How can a small helical protein grip a surface where aromatic and methionine side chains lie among acidic groups and exposed backbone? It has to cover the greasy patches without leaving their polar neighbors short of partners. Here that surface belongs to a Cupin type-2 domain-containing protein.

Target sequence: MPKKLSDFPVHLGRGGLAATLPAFTGEMQWYEEYERLYPDDGAEGRLVSLHTFSSPWTMWEMHPKGHELVFCISGDLVLIRELPDGTEQRVALTAGDYAINPPGVWHTADVEGEASVVFITAGEGTCHRQRIPSDV

Starting minibinder, 72 residues: KKKKKEEILKEIEKLREEAKKLMKEIDEIIKKMNKQGNYFNRFRVYRKAGKKYKKLYKIFREIKELKAELKQ

Folding the sequences together gives this model.
Amino acid sequence: MPKKLSDFPVHLGRGGLAATLPAFTGEMQWYEEYERLYPDDGAEGRLVSLHTFSSPWTMWEMHPKGHELVFCISGDLVLIRELPDGTEQRVALTAGDYAINPPGVWHTADVEGEASVVFITAGEGTCHRQRIPSDV
Amino acid sequence: KKKKKEEILKEIEKLREEAKKLMKEIDEIIKKMNKQGNYFNRFRVYRKAGKKYKKLYKIFREIKELKAELKQ
């Protein structure tokens, strides 16, 4: 039976492995369980997920140990990166577009309306920090 | 006129202090998440902080509205 990626993310692992993960909850416990499932994959493991957004992101995110593919499948997303020189790079994505976040690059996003996005993430060691709107 | 602007500035300061408290609470939750090992964190799925974020962004909206009033 087919599965919805938004409900059941996929782990891509060593040796060409593709495995369906438990039902996504978004809770810390889900991520902790995922980390225990494929301990030998380490930084080679990639999480494939789909999320739909209707508002700007509230946090910056950074993946220190690998690249992240950001693939817009519907709607419009503006990916915002903090470059090493301290400036912001804005990358507009619409359906069919993708961008790749290098390791160590803080990123966030704006959404006007709705966007559905597939992420392929080497997520070991991922960190967050708060995002503050510039006009407050 | 002068009093109204002073009242708006006081309200903005009150809202900023309330936001600062919420930001500290959210920051503690984020720090705890960052310490909990080598798991994937997704930027937007964060059940314990969700209500605090909703409240914080309402405050930010109120501040923006008050700042627009000052410019009139």
């Amino acid at each position: 039976m087919p599965k919805k990626l938004s409900d059941f993310p996929v782990h891509l692992g060593r040796g060409g492995l593709a495995a369906t993960l438990p039902a996504f909850t978004g809770e810390m416990q889900w991520y902790e369980e995922y980390e225990r499932l494929y301990p030998d994959d380490g930084a080679e493991g990639r999480l494939v997920s789909l999320h739909t957004f209707s508002s700007p992101w509230t946090m910056w995110e950074m993946h220190p140990k690998g690249h992240e593919l950001v693939f817009c499948i519907s709607g419009d997303l503006v990916l915002i990166r903090e470059l090493p020189d301290g400036t912001e790079q804005r990358v507009a994505l619409t359906a069919g577009d993708y961008a790749i976040n290098p390791p160590g690059v803080w990123h966030t996003a704006d959404v006007e309306g709705e966007a559905s996005v597939v992420f392929i993430t080497a997520g070991e060691g991922t960190c967050h920090r708060q995002r503050i709107p510039s006009d407050v | 006129k002068k009093k109204k602007k002073e009242e708006i500035l006081k309200e903005i300061e009150k809202l900023r202090e309330e936001a600062k408290k919420l930001m500290k609470e959210i920051d503690e939750i984020i720090k705890k998440m960052n310490k909990q090992g080598n798991y994937f964190n997704r930027f937007r799925v964060y059940r314990k902080a969700g209500k605090k974020y909703k409240k914080l962004y309402k405050i930010f909206r109120e501040i923006k509205e008050l700042k627009a009033e000052l410019k009139q």

All structures are computed, and each outcome comes from a prediction of the interface rather than a measured affinity. Substitutions are always in the binder, and each design is made from and compared with the best so far, called the working design.

What does Y39F/K64R do? Binder loop residue Tyr39 rests against target Tyr31 and Glu35, and Lys64 in helix 2 forms a salt bridge with target Asp135.

Result: The pair is predicted to strengthen binding and is carried forward. Both positions keep their partners, while Phe39 adds target Tyr34, Leu47 and Gly123, and Arg64 adds target Val136. Losing the hydroxyl may let the ring settle deeper, though either substitution could be responsible.

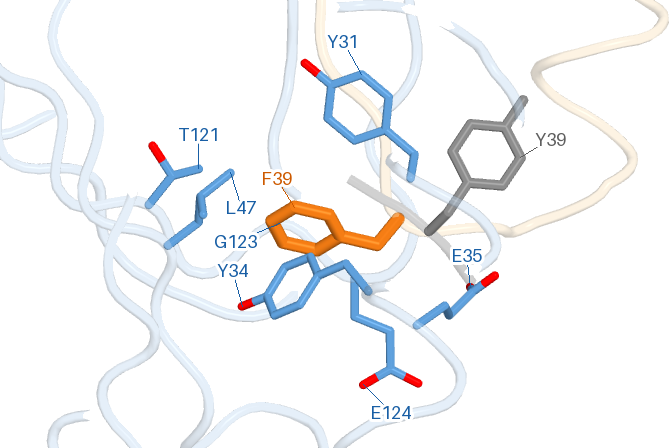
Y39F near target Tyr31, Tyr34 and Glu35, with the old side chain gray, the new one orange and target residues blue. Here and below, any dashes link polar atoms that lie close in one sampled model; the text goes by what most predictions agree on, which may be fewer bonds.

How does M23I/N34F fare in helix 1? Met23 contacts target Gln130 and Ile132; Asn34 touches target Cys127 and hydrogen-bonds to the His128 backbone.

Result: This design is predicted to bind more weakly and is dropped. Ile23 preserves its contacts, but Phe34 cannot make the hydrogen bond, a plausible cost. Binder Ile30 also loses target His128.

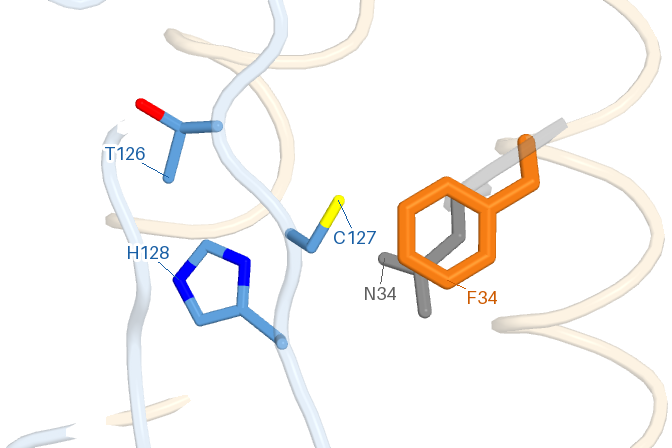
N34F beside target Thr126, Cys127 and His128.

What about N38G/R47K? Asn38 in the loop touches target Glu35, while Arg47 in helix 2 pairs with target Glu27 and hydrogen-bonds to the Thr25 backbone.

Result: The combination is predicted to be neutral and is not kept. Gly38 bonds backbone to backbone with target Gly125, while Lys47 merely touches Glu27. Gain and loss may cancel.

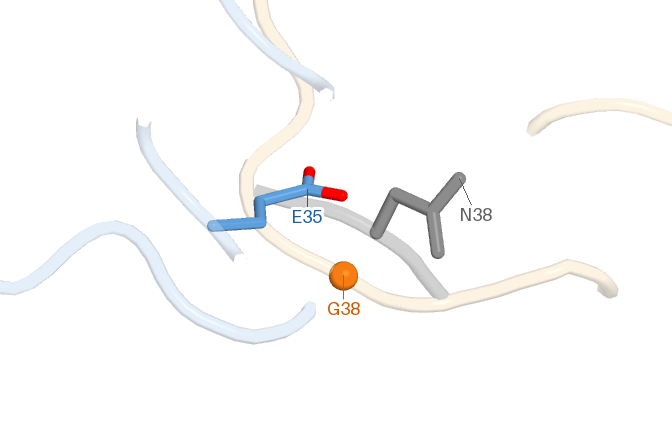
N38G beside target Glu35.

What follows from R42K/F60M/R64Q in helix 2? Arg42 lies against target Trp57 and Phe119 and pairs with Glu61. Phe60 covers target Pro133 and Val136, and Arg64 pairs with target Asp135.

Result: Binding is predicted to weaken greatly, so the working design stands. The binder cannot be placed reliably, leaving no contacts to show which substitution is costly.

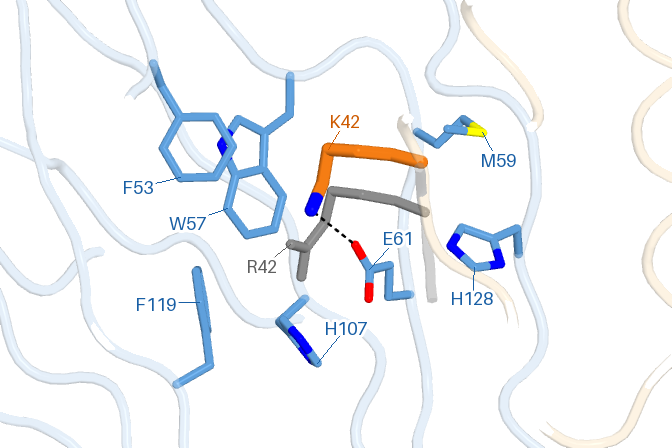
R42K among target Trp57, Glu61 and Phe119.

And R42E/R64T? These replace the binder arginines that form salt bridges with target Glu61 and Asp135.

Result: The pair is predicted to be deleterious and is discarded. Glu42 touches target Trp57 and Met59 and bonds to the Thr58 backbone, while Thr64 only grazes the target. Both salt bridges vanish, and a carboxylate near Glu61 probably adds repulsion.

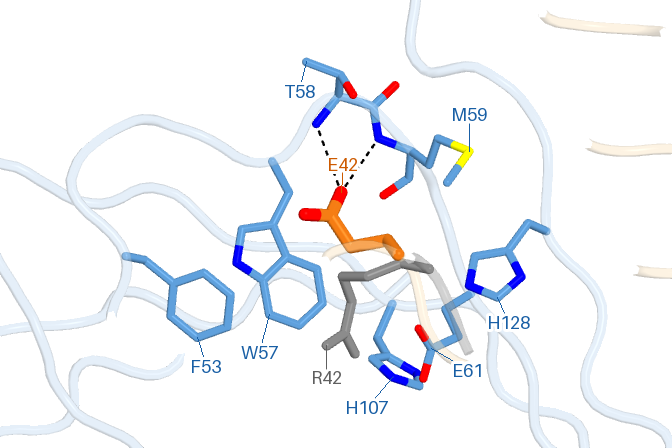
R42E among target Trp57, Thr58, Met59 and Glu61.

What happens with L56N? Leu56, in helix 2, makes only glancing contact with target Gln130.

Result: It is predicted to weaken binding and is rejected. No dependable bound arrangement emerges, so contacts cannot explain the loss. Leucine may support the binder's own fold, whereas asparagine is polar and a poor helix former.

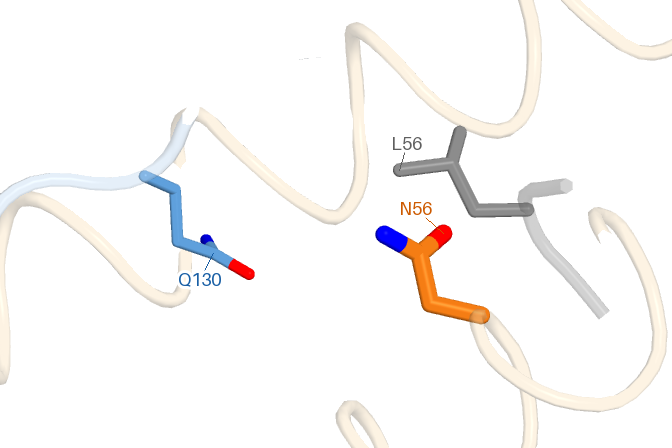
L56N near target Gln130.

How does N34G/F43W/F60Y compare? Asn34 bonds to the backbone of target His128, Phe43 in helix 2 meets target His51 and Phe53, and Phe60 covers target Pro133 and Val136.

Result: The design is predicted to bind far more weakly and is dropped. Its placement is too uncertain to read contacts. Glycine may loosen helix 1, or tryptophan may be too bulky, but neither is tested alone.

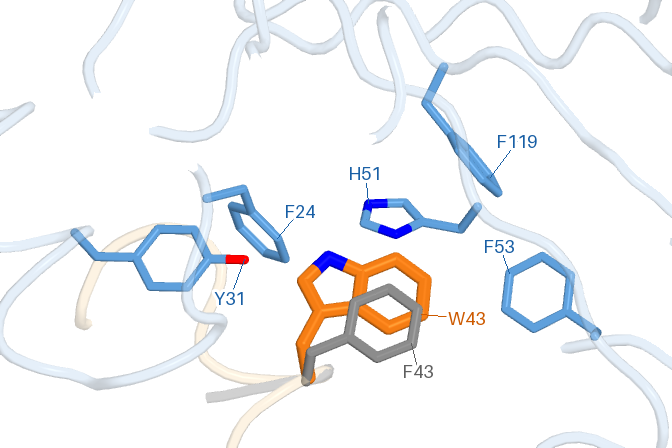
F43W near target Phe24, His51 and Phe53.

What does R44F change? Arg44, in helix 2, lies against target Met28 and Tyr31.

Result: It is predicted to be neutral, leaving the working design unchanged. Phe44 touches only Met28; the ring may simply replace the packing that arginine's long side chain supplies.

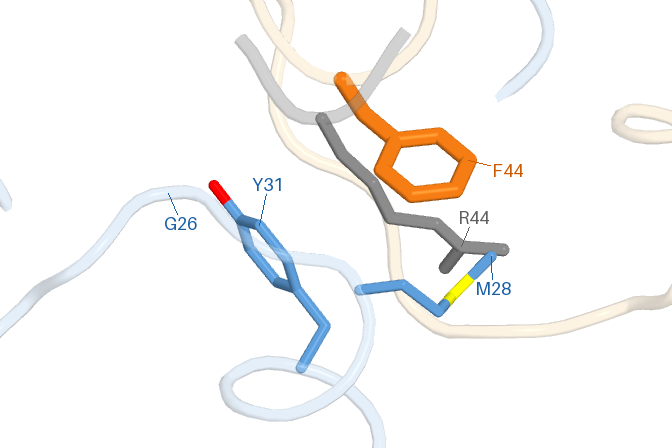
R44F near target Gly26, Met28 and Tyr31.

What about R44F/Y53M/F60Y, along helix 2? Arg44 touches target Met28 and Tyr31, Tyr53 target Thr58 and Met59, and Phe60 target Pro133 and Val136.

Result: Predicted to bind more tightly, this becomes the working design. Phe44 rests on Tyr31, the other two keep their partners, and binder Arg16 gains a hydrogen bond to the Val136 backbone. Since R44F alone is neutral, the benefit probably requires at least one of its companions.

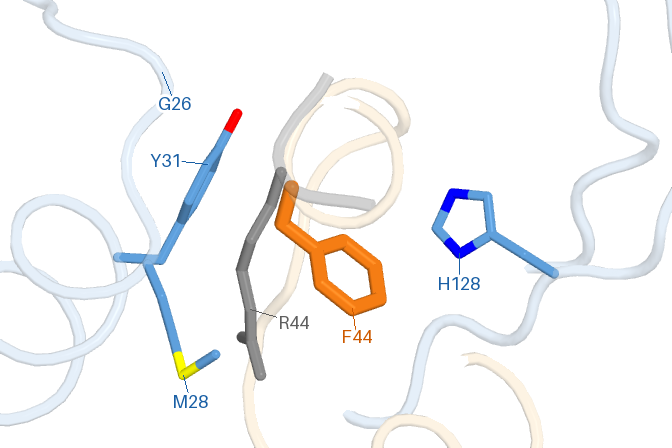
R44F near target Met28, Tyr31 and His128.

How does Y60V fare? The ring of Tyr60 spans target Pro133 and Val136.

Result: The substitution is predicted to be deleterious, so Tyr60 stays. Val60 reaches only Pro133, and binder Arg16 and Ile63 also lose Val136. Despite new contacts elsewhere, valine seems too short to hold this end of the target.

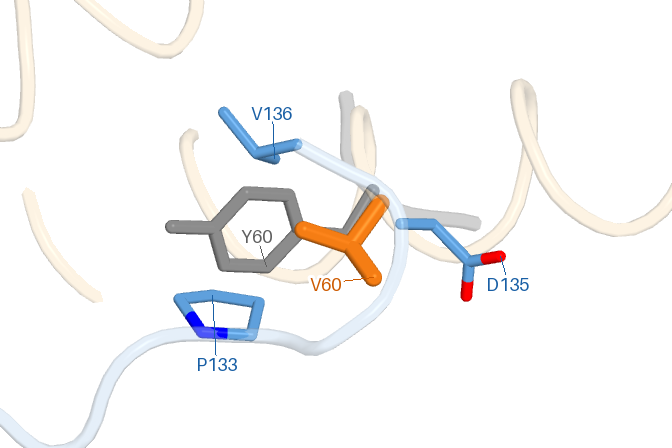
Y60V beside target Pro133, Asp135 and Val136.

What comes of F40Y/R42L/R47K? Loop residue Phe40 touches target Met28 and Tyr31. Arg42 pairs with target Glu61 and Glu68, and Arg47 with target Glu27.

Result: Binding is predicted to stay about the same, and nothing is kept. Tyr40 meets target Tyr31, Tyr34 and Gly123, Leu42 target Trp57 and Met59, and Lys47 target Gly26. New packing may offset the lost salt bridges.

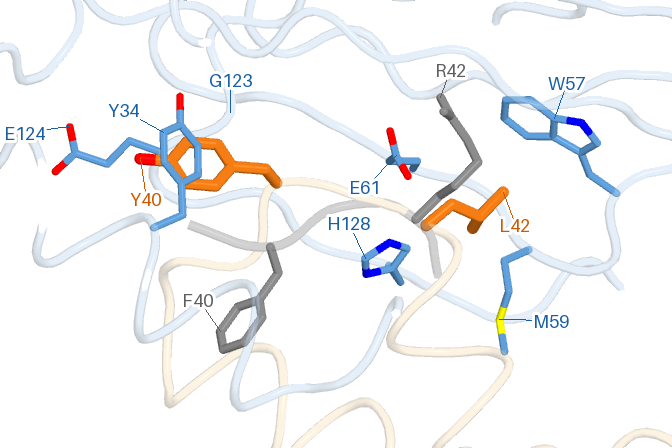
R42L and F40Y among target Tyr34, Trp57, Met59 and Gly123.

And R47H? Arg47 lies along target Glu27 and forms a salt bridge with it.

Result: The change is predicted to be neutral, and Arg47 remains. His47 touches Glu27 without the bridge, suggesting that this charge pair contributes little.

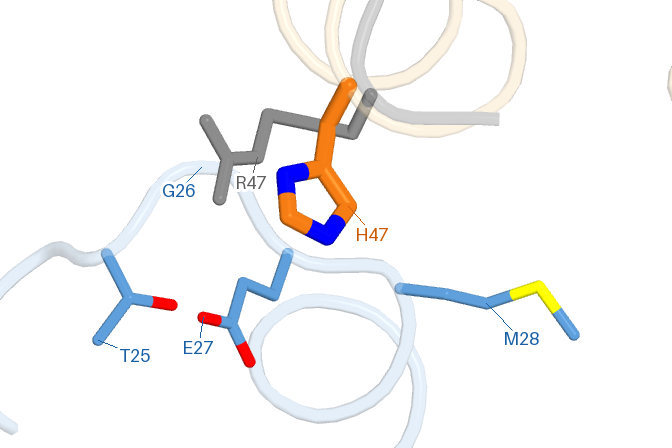
R47H near target Thr25, Gly26 and Glu27.

What does N34S do? Asn34 sits against target Cys127 and hydrogen-bonds to the His128 backbone.

Result: Serine is predicted to weaken binding and is not adopted. It makes no lasting target contact, probably because it is too short. Polarity without asparagine's reach appears insufficient.

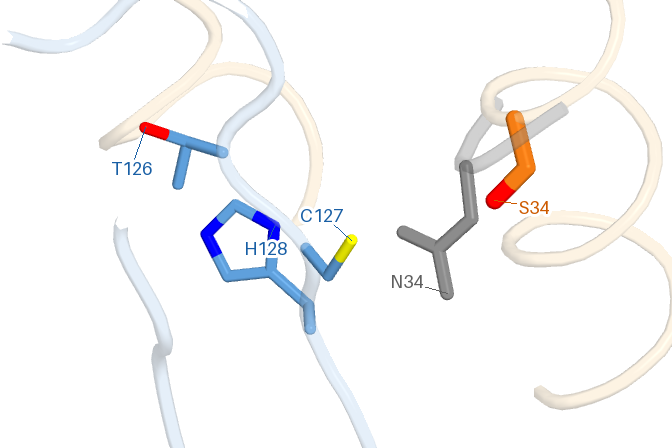
N34S beside target Thr126, Cys127 and His128.

How does I30S/F39Q/Y57L compare? Ile30 in helix 1 contacts target Met59, His128 and Arg129; Phe39 touches target Tyr31 and Glu124; Tyr57 in helix 2 meets target Thr58.

Result: The trio is predicted to be strongly deleterious and is discarded. All three new residues only brush the target, the binder shifts, and helix 1 loses hydrogen bonds to target His128 and Gln130. Removing nonpolar bulk at several places probably unseats it.

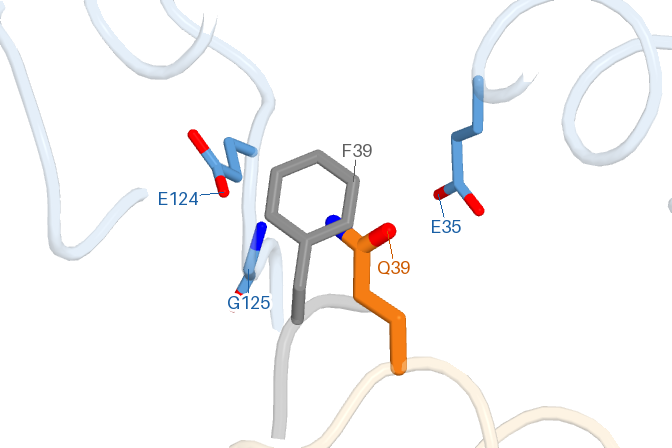
F39Q near target Glu35, Glu124 and Gly125, with the old binder laid onto the new pose.

What happens with R42L alone? Arg42 lies against target Trp57 and Phe119 and forms salt bridges with Glu61 and Glu68.

Result: Leucine is predicted to strengthen binding and joins the working design. It nestles against target Trp57 and Met59, its backbone bonding to target Glu61 and His128, and binder Phe43 gains target Phe24. Burying a charge here may cost more than the bridges repay. F40Y, R47K or both apparently mask this benefit in the earlier combination.

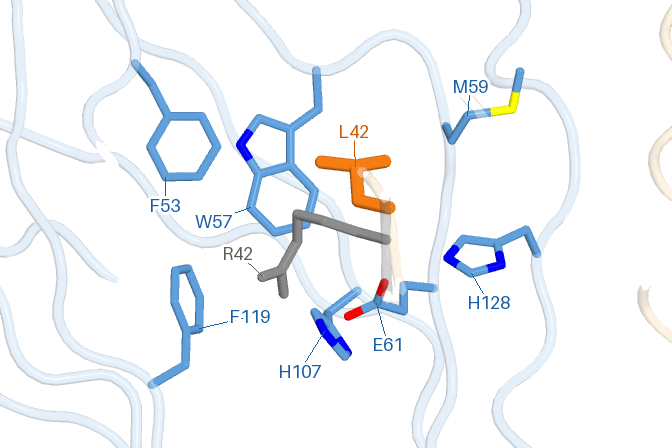
R42L among target Trp57, Met59, Glu61 and His128.

What about F39N? Phe39 now lies among target Tyr34, Glu35, Gly123 and Glu124.

Result: This design is predicted to bind more weakly, so Phe39 stays. Asn39 touches Gly123 and bonds through its backbone to Glu35, but loses Tyr34 and Glu124. A small amide probably cannot fill the ring's space.

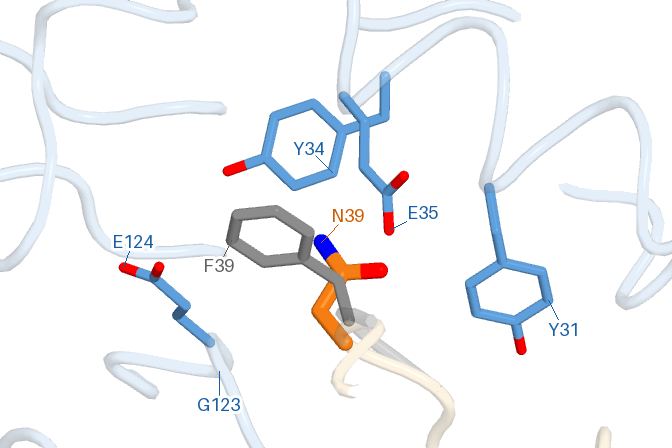
F39N near target Tyr34, Glu35, Gly123 and Glu124.

What follows from M23Q/N38G/A49T? The backbones of Met23 and Asn38 bond to target Gln130 and Gly125, respectively, while Ala49 in helix 2 has no consistent target contact.

Result: The set is predicted to be beneficial and is carried forward. Both bonds persist, Gln23 touches target Ile132, and Thr49 reaches target Met59, which also gains binder Tyr46 and loses binder Met53. The added packing may help, but no single substitution can be credited.

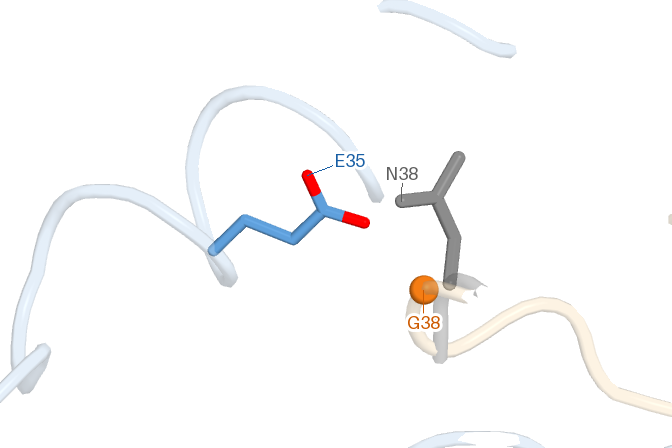
N38G next to target Glu35.

How does N41P/F43P/R47K fare? Loop residue Asn41 hydrogen-bonds to target Tyr31, Phe43 meets target Phe24, His51 and Phe53, and Arg47 engages target Thr25, Gly26 and Glu27.

Result: The combination is predicted to weaken binding sharply and is rejected. Pro41 touches Tyr31 without the hydrogen bond, and Pro43 retains only His51, while Lys47 keeps the salt bridge. Lost aromatic packing and proline's backbone constraints are likely causes.

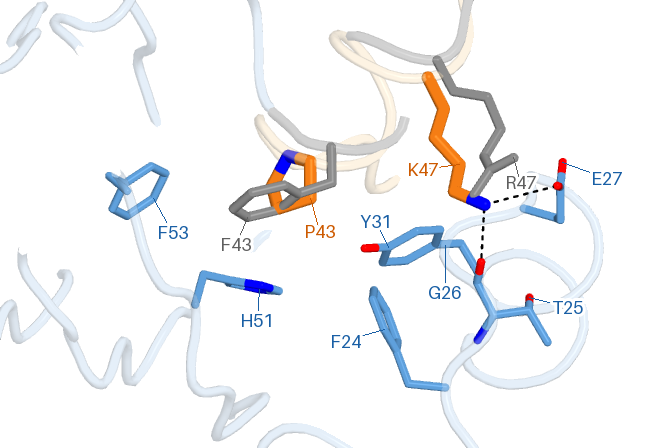
R47K and F43P near target Phe24, Glu27, His51 and Phe53.

The best design overall carries M23Q/N38G/Y39F/R42L/R44F/A49T/Y53M/F60Y/K64R. Its interface is modelled with confidence, and it is predicted to bind far more tightly than the start.

Final sequence: KKKKKEEILKEIEKLREEAKKLQKEIDEIIKKMNKQGGFFNLFFVYRKTGKKMKKLYKIYREIRELKAELKQ

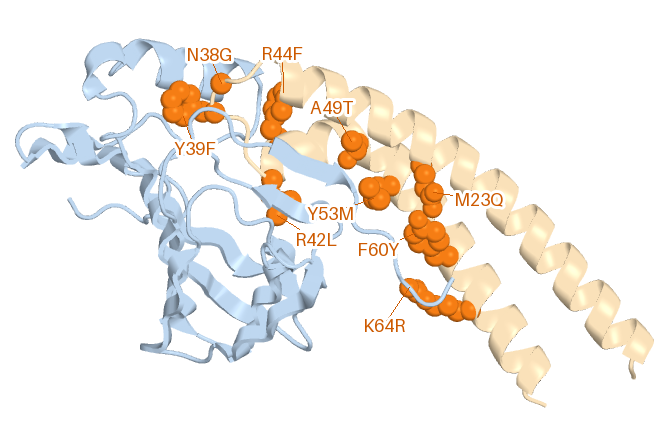
The final complex, with the target pale blue, the binder pale orange and side chains that differ from the start as orange spheres.

What, then, does this target want from a binder? The predictions favor a nonpolar center where the binder's loop enters helix 2: Phe39 against target Tyr34 and Gly123, Leu42 against target Trp57 and Met59, and Phe43 against target Phe24, His51 and Phe53. Leucine is preferred to arginine at binder position 42 despite the nearby acids.

Around that center, they favor Ile30 and a hydrogen-bonding Asn34 along the target strand containing His128, and an aromatic ring at binder position 60 over target Pro133 and Val136. A positive residue at 64 suits target Asp135, though its effect is never isolated. Binder positions 44 and 47 tolerate some variation.

The predictions argue against shrinking binder residues 34, 39 or 60, and against asparagine in place of Leu56, slight as its target contact is. On the less certain evidence of combined substitutions, they also disfavor an acid at 42 and prolines at 41 and 43.